# Side-chain replacements in a nanobody against a cold shock protein

A flat, water-exposed patch of aromatic rings edged with charged groups poses a chemical problem: a binder must cover the rings without a deep pocket to hold it, while accommodating the charges around them. Here the patch lies on the strands and loops of probable cold shock protein A from Mycobacteriales, and the binder is a nanobody.

Target sequence: MAQGTVKWFNAEKGFGFIAPDDGSSDVFVHYSEIQGSGFRTLEENQKVEFEIGEGAKGPQAQNVTAL

Starting nanobody: EVQLVESGGGLVQPGGSLRLSCAASGRTLSGYDTAWFRQAPGQEREFVAGILVDVDYRLYADSVRGRFTNSRDNSKNTLYLQMNSLRAEDTAVYYCAAIGSDVDYYPFDYDSYDYWGQGTLVTVSS

This is the structural model for those sequences.
Amino acid sequence: MAQGTVKWFNAEKGFGFIAPDDGSSDVFVHYSEIQGSGFRTLEENQKVEFEIGEGAKGPQAQNVTAL
Amino acid sequence: EVQLVESGGGLVQPGGSLRLSCAASGRTLSGYDTAWFRQAPGQEREFVAGILVDVDYRLYADSVRGRFTNSRDNSKNTLYLQMNSLRAEDTAVYYCAAIGSDVDYYPFDYDSYDYWGQGTLVTVSS
């Protein structure tokens, strides 16, 4: 599990990028990986916890949870 | 609605440089997410570099990071791909592409792109 901060997220397009806390390269996030029962969206500067993995369509953040 | 035409491909020695251009017409590129893909013989198209318009955010495949630089000149409605330190494995047809207004975008996936150029060949050989 990694932690990071949402750099930006575009709810209309359904994706964004997370800046990891360890300073590594930004990680792509698709809305389908956002955990929770409500709207699948993220806010700029939102703190998150996530896994880095390989999706079927390329590398991405998985199991993204707002902190 | 947008037409894309690539140019700038050619033969170059390993370690050399090329700059590709992608001229757009019909509509301005300023409203579109765009990317460069490439396809070597017998291979699937692979993502090379992209620009996400809303935040002017540039993406690179790991294989080209640090060697290629993409950019956009909105006044000329043109994308550029500066390719440095070229290697034999960079040999491919290079395509520029643009995403329309569909949902469920995956910027690394060629299936997400609606508009394509015809391609320009880059050959890196001794």
């Amino acid at each position: 599990m990694a932690q990071g901060t949402v750099k930006w997220f575009n709810a209309e397009k359904g994706f964004g990028f997370i800046a990891p806390d360890d300073g590594s390269s930004d990680v792509f996030v698709h809305y389908s990986e956002i955990q929770g029962s409500g709207f699948r969206t993220l806010e700029e500067n939102q703190k998150v916890e996530f896994e880095i993995g390989e999706g079927a369509k390329g590398p991405q953040a998985q199991n993204v949870t707002a902190l | 609605e947008v037409q894309l035409v690539e140019s700038g491909g050619g033969l170059v020695q390993p370690g050399g440089s090329l700059r590709l251009s992608c001229a757009a017409s019909g509509r301005t590129l300023s409203g579109y997410d765009t990317a460069w893909f490439r396809q070597a013989p017998g291979q699937e198209r692979e993502f090379v570099a992209g620009i996400l318009v809303d935040v002017d955010y540039r993406l690179y495949a790991d294989s080209v990071r640090g060697r290629f630089t993409n950019s956009r000149d909105n006044s000329k409605n043109t994308l550029y791909l500066q390719m440095n330190s070229l290697r034999a494995e960079d040999t491919a047809v290079y395509y520029c592409a643009a995403i329309g207004s569909d949902v469920d975008y995956y910027p690394f996936d060629y299936d997400s792109y609606d508009y394509w150029g015809q391609g320009t060949l880059v050959t890196v050989s001794s």

Residues are numbered sequentially along each chain, not by an antibody scheme. All structures and binding outcomes here are predictions, with no affinity measurement behind them.

At the start, the nanobody's CDR2 loop covers target Trp8, Phe15 and Phe17, while CDR3 lies across Phe15, Phe28, His30 and Lys57. Asp33 in CDR1 pairs with target Lys13. Every replacement is made in the nanobody, and each variant is compared with the baseline, the best design up to that point.

1. Val103 to Ser, in CDR3, leaves computed binding about level. Neither side chain makes a steady contact with the target. Neighbouring Asp104 loses its hydrogen bond to target His30, at no evident cost. The baseline stays.

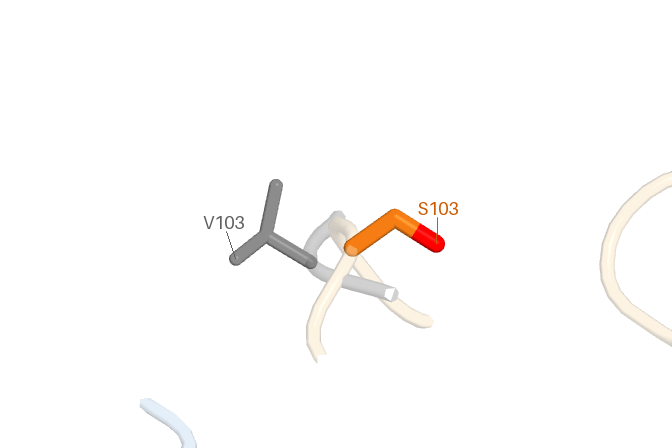
Val103 to Ser, with the old binder laid onto the new pose, the old side chain gray and the new one orange; target residues, blue in these close-ups, are too distant to appear. Only one of the repeated predictions is pictured each time, with dashes for its possible hydrogen bonds; some don't hold up in repeat predictions, and the text doesn't count them.

2. Asp54 to His, in CDR2, ranks about the same. Histidine keeps the hydrogen bond to target Asn10 and gives up the salt bridge to Lys13, instead packing against Trp8, Asn10 and Lys13. Binder Asp102 takes over the pairing with Lys13, while Asp104 loses its bond to His30. These exchanges seem to cancel, and Asp54 remains.

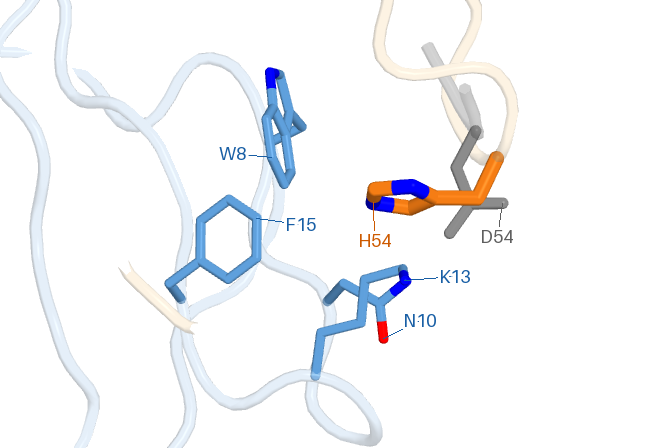
Asp54 to His beside target Trp8, Asn10, Lys13 and Phe15.

3. Leu52 to Thr, also in CDR2, makes no clear difference in silico. The smaller, more polar threonine still rests on target Trp8 and Phe15, suggesting that its methyl group supplies enough nonpolar surface. Leucine is retained.

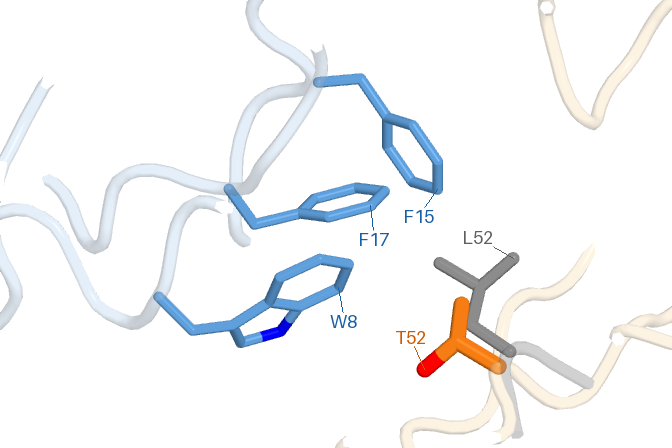
Leu52 to Thr near target Trp8, Phe15 and Phe17.

4. Pro107 to Gln, in CDR3, gives a poorer predicted binder. Proline sits against target Phe28, whereas the glutamine variant has no reliable pose. A flexible, polar residue may sacrifice both the ring contact and proline's restraint on the loop. Proline stays.

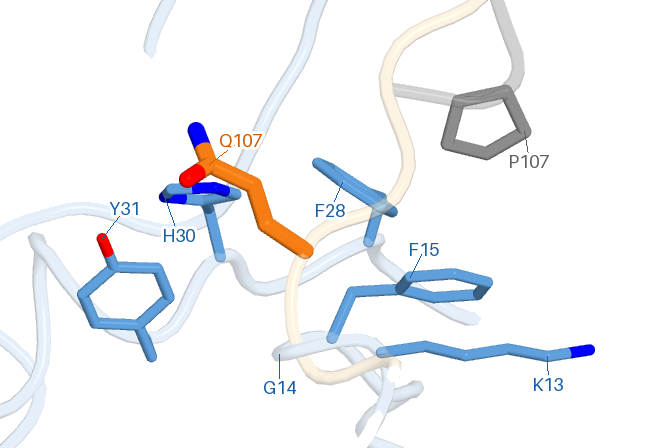
Pro107 to Gln, laid onto the earlier pose, near target Phe15, Phe28 and His30.

5. Tyr105 to Phe and Tyr106 to Phe, both in CDR3, together perform on a par with the baseline in silico. Phe105 keeps target Phe15 but no longer touches Lys13, and Phe106 keeps Phe28, His30 and Lys57. The rings appear to matter more than the hydroxyls. The tyrosines remain.

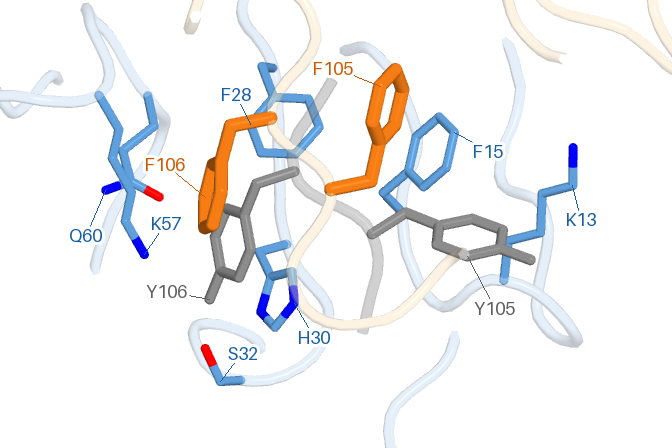
Tyr105 to Phe and Tyr106 to Phe among target Lys13, Phe15, Phe28, His30 and Lys57.

6. With Val55 to Ile in CDR2 and Pro107 to Trp in CDR3, computed binding goes down. The original residues touch target Trp8 and Phe28 respectively, but the variant cannot be placed with confidence. A second setback involving position 107 points toward the loss of proline, although this pair cannot isolate it. Neither replacement is adopted.

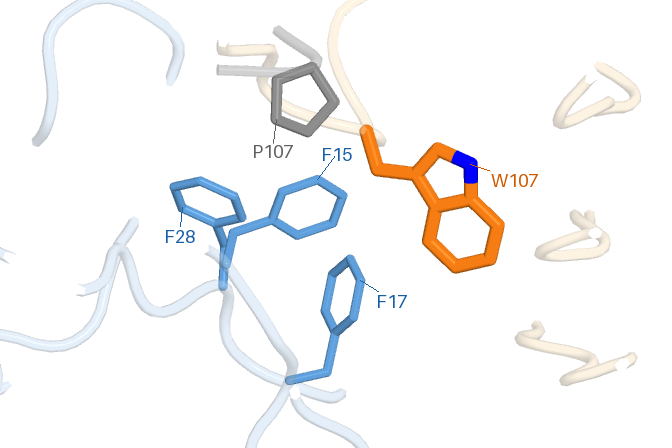
Pro107 to Trp with target Phe15, Phe17 and Phe28.

7. Asp104 to Ser, in CDR3, leaves the ranking essentially unchanged. The hydrogen bond to target His30 gives way to one with the backbone of Lys13. A small polar group apparently serves here with or without a charge. The baseline keeps aspartate.

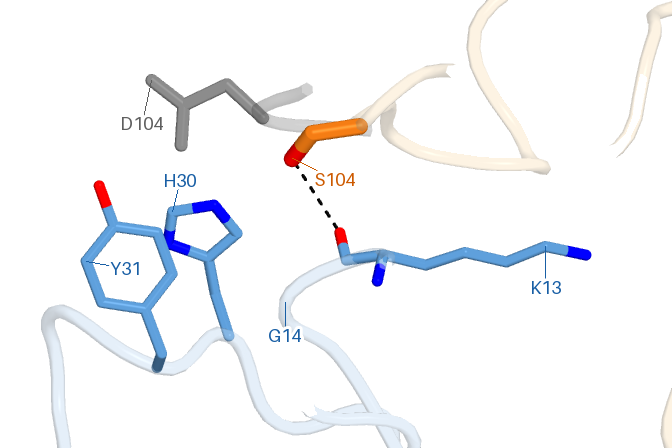
Asp104 to Ser near target Lys13, Gly14, His30 and Tyr31.

8. Tyr57 to Arg in CDR2, combined with Tyr105 to Ile in CDR3, underperforms in silico. Tyr57 packs against target Lys7, Trp8 and Phe17 and hydrogen-bonds to Asp26, while Tyr105 covers Lys13 and Phe15. Without these rings the pose is uncertain. Either loss could be responsible, and both tyrosines stay.

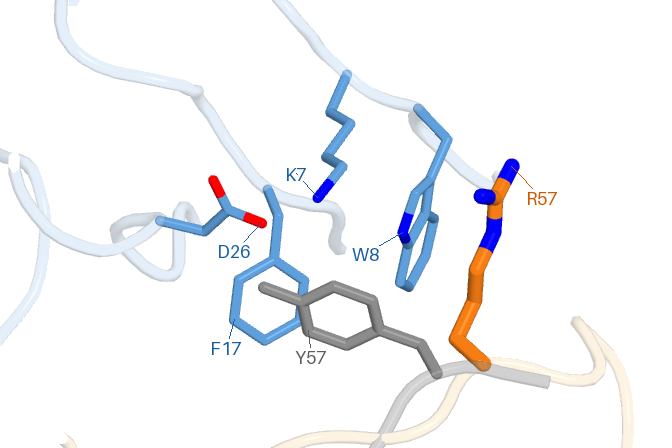
Tyr57 to Arg with target Lys7, Trp8, Phe17 and Asp26.

9. Val55 to Ile, with Ser112 to Glu in CDR3, yields a better predicted binder. Isoleucine keeps the contact with target Trp8 and offers more nonpolar surface. Glutamate forms a salt bridge to Lys57, where serine had no steady partner. The backbone of binder Ser101 gains a hydrogen bond to Lys13, while Asp54 loses its bonds to Asn10 and Lys13. Credit cannot be divided, but tolerance of Ile55 casts further suspicion on Trp107 in variant 6. Both replacements enter the baseline.

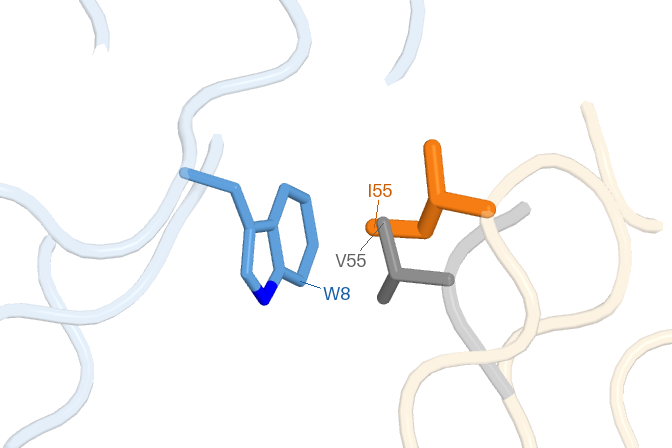
Val55 to Ile against target Trp8.

10. Asp114 to Lys, in CDR3, ranks level with the baseline. Neither residue engages the target steadily, which probably explains why reversing the charge matters so little. Aspartate is kept.

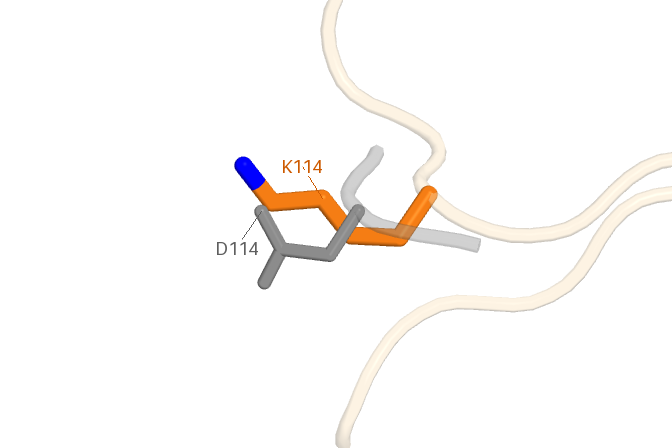
Asp114 to Lys, with no target residue close enough to draw.

11. Val103 to Ser, made on the current baseline, outperforms it in silico. Both residues only graze target Lys13 and Phe15, but binder Tyr106 now also packs against Pro59. The benefit may come indirectly through loop shape and, given the neutral result in variant 1, seems to depend on the surrounding sequence. Ser103 is carried forward.

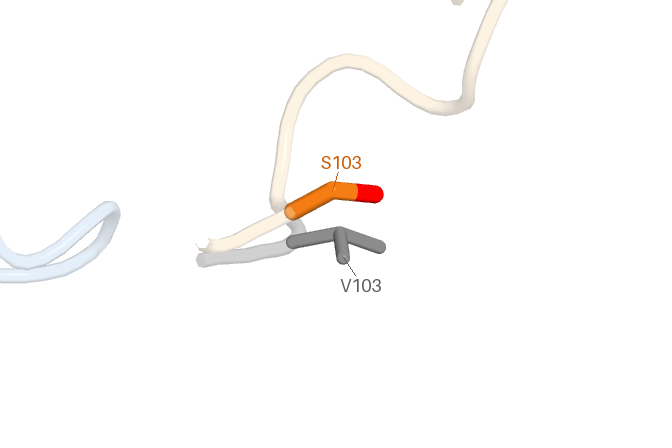
Val103 to Ser, with no target residue near enough to be shown.

12. Tyr105 to Val and Asp109 to Gln, both in CDR3, make a far poorer predicted binder. The pair removes the ring that rests on target Phe15 and the charge that pairs with Lys57, and no dependable pose emerges. Their separate costs are unknown. The baseline stands.

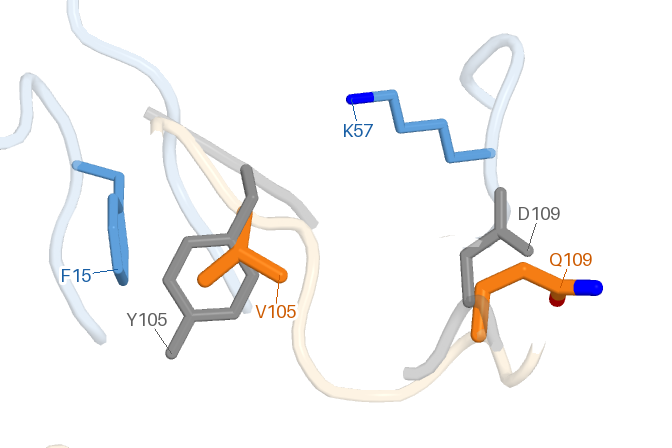
Tyr105 to Val and Asp109 to Gln with target Phe15 and Lys57.

13. With Val53 to Thr and Asp54 to His, both in CDR2, computed binding goes up. Position 53 has no steady target contact before or after, and His54 has none where aspartate brushed Lys13. Binder Asp109 adds packing against Lys57, but Asp102 comes near the like-charged target Glu12. These contacts do not readily explain the gain. Both replacements join the baseline.

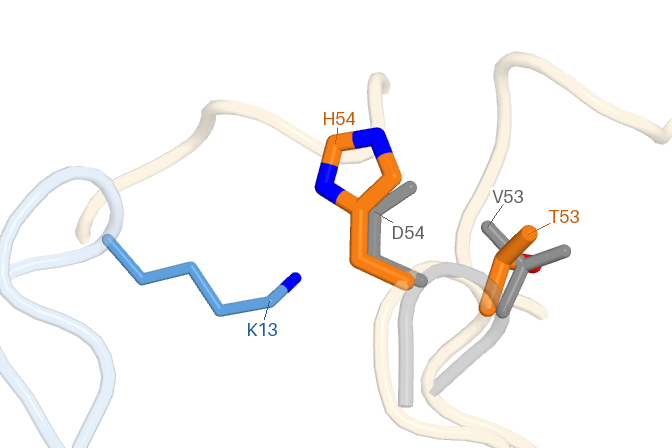
Val53 to Thr and Asp54 to His near target Lys13.

14. Ser103 to Gly with Tyr105 to Ser ranks far worse. Ser103 only skims the target, whereas Tyr105 lies on Phe15, and the variant has no trustworthy pose. Glycine may loosen CDR3, but every variant lacking a ring at 105 has fared worse, always alongside another replacement. Neither change is kept.

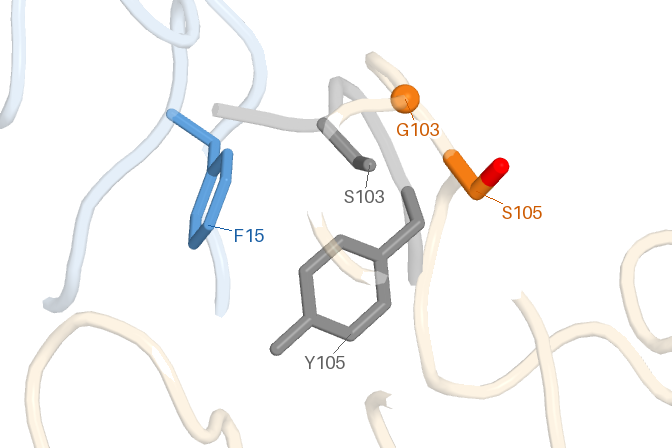
Ser103 to Gly and Tyr105 to Ser with target Phe15.

15. Leu52 to Ile produces a better predicted binder. Isoleucine touches the same target Trp8 and Phe15, but binder His54 now packs against Trp8 and Asn10 and hydrogen-bonds to Asn10. The unfavorable approach of Asp102 to target Glu12 also disappears. The new shape may seat CDR2 better, though branching near the backbone is not a sufficient explanation, since threonine shares it and was neutral earlier. Ile52 is adopted.

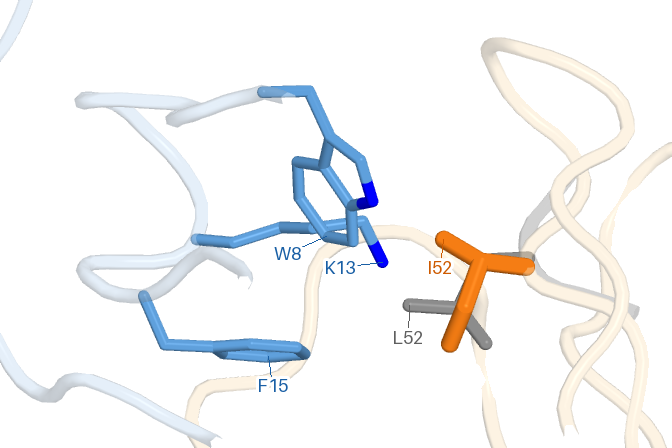
Leu52 to Ile near target Trp8, Lys13 and Phe15.

16. Ser103 to Ile sends computed binding sharply down. Isoleucine, like serine, makes only glancing contact with target Lys13 and Phe15, yet binder Asp109 loses its salt bridge to Lys57. Extra bulk may distort CDR3, which would fit serine also outranking valine in variant 11. Serine stays.

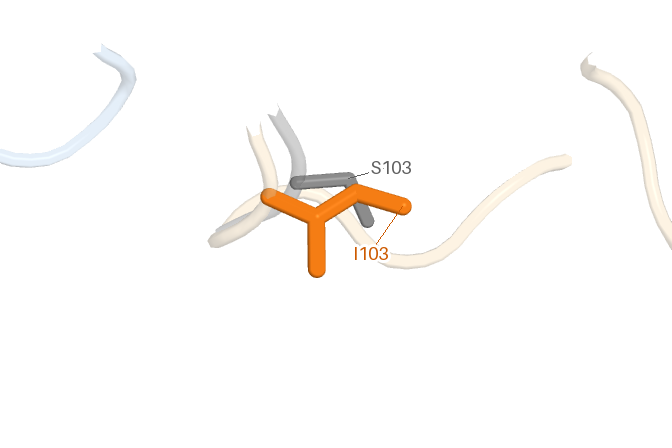
Ser103 to Ile, with no target residue within drawing distance.

The best design overall is variant 15, carrying Ile52, Thr53, His54, Ile55, Ser103 and Glu112. It ranks far better than the start and has a confidently predicted interface.

Final nanobody: EVQLVESGGGLVQPGGSLRLSCAASGRTLSGYDTAWFRQAPGQEREFVAGIITHIDYRLYADSVRGRFTNSRDNSKNTLYLQMNSLRAEDTAVYYCAAIGSDSDYYPFDYDEYDYWGQGTLVTVSS

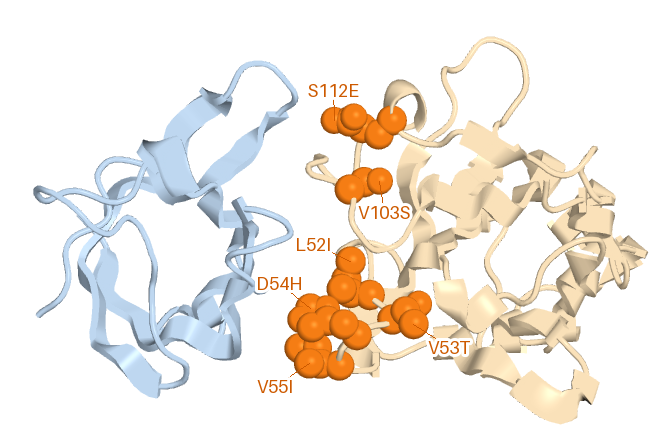
The final complex, with the target pale blue, the binder pale orange and the side chains that differ from the start as orange spheres.

The predictions favor nonpolar cover over the target's rings. In CDR2, that means Ile52 on Trp8 and Phe15, Ile55 on Trp8, Tyr57 across Trp8 and Phe17, and Leu59 on Phe17. In CDR3, they favor aromatic side chains at 105, on Phe15, and at 106, on Phe28 and the Lys57 to Pro59 stretch. Pro107 meets all of Phe15, Phe17 and Phe28, with Phe108 also on Phe17.

Around the rim, the modelled interface uses acidic Asp33 and Asp109 against target Lys13 and Lys57. His54 hydrogen-bonds to target Asn10, Asp104 to His30, and framework Asp62 and Arg65 to Ser25. The Glu112 salt bridge is absent from the final model, so it looks less central.

The computed results argue against replacing Pro107 or putting a bulky residue at 103, where serine does best. On the weaker evidence of paired replacements, they also discourage removing the rings at 57 and 105 or the charge at 109.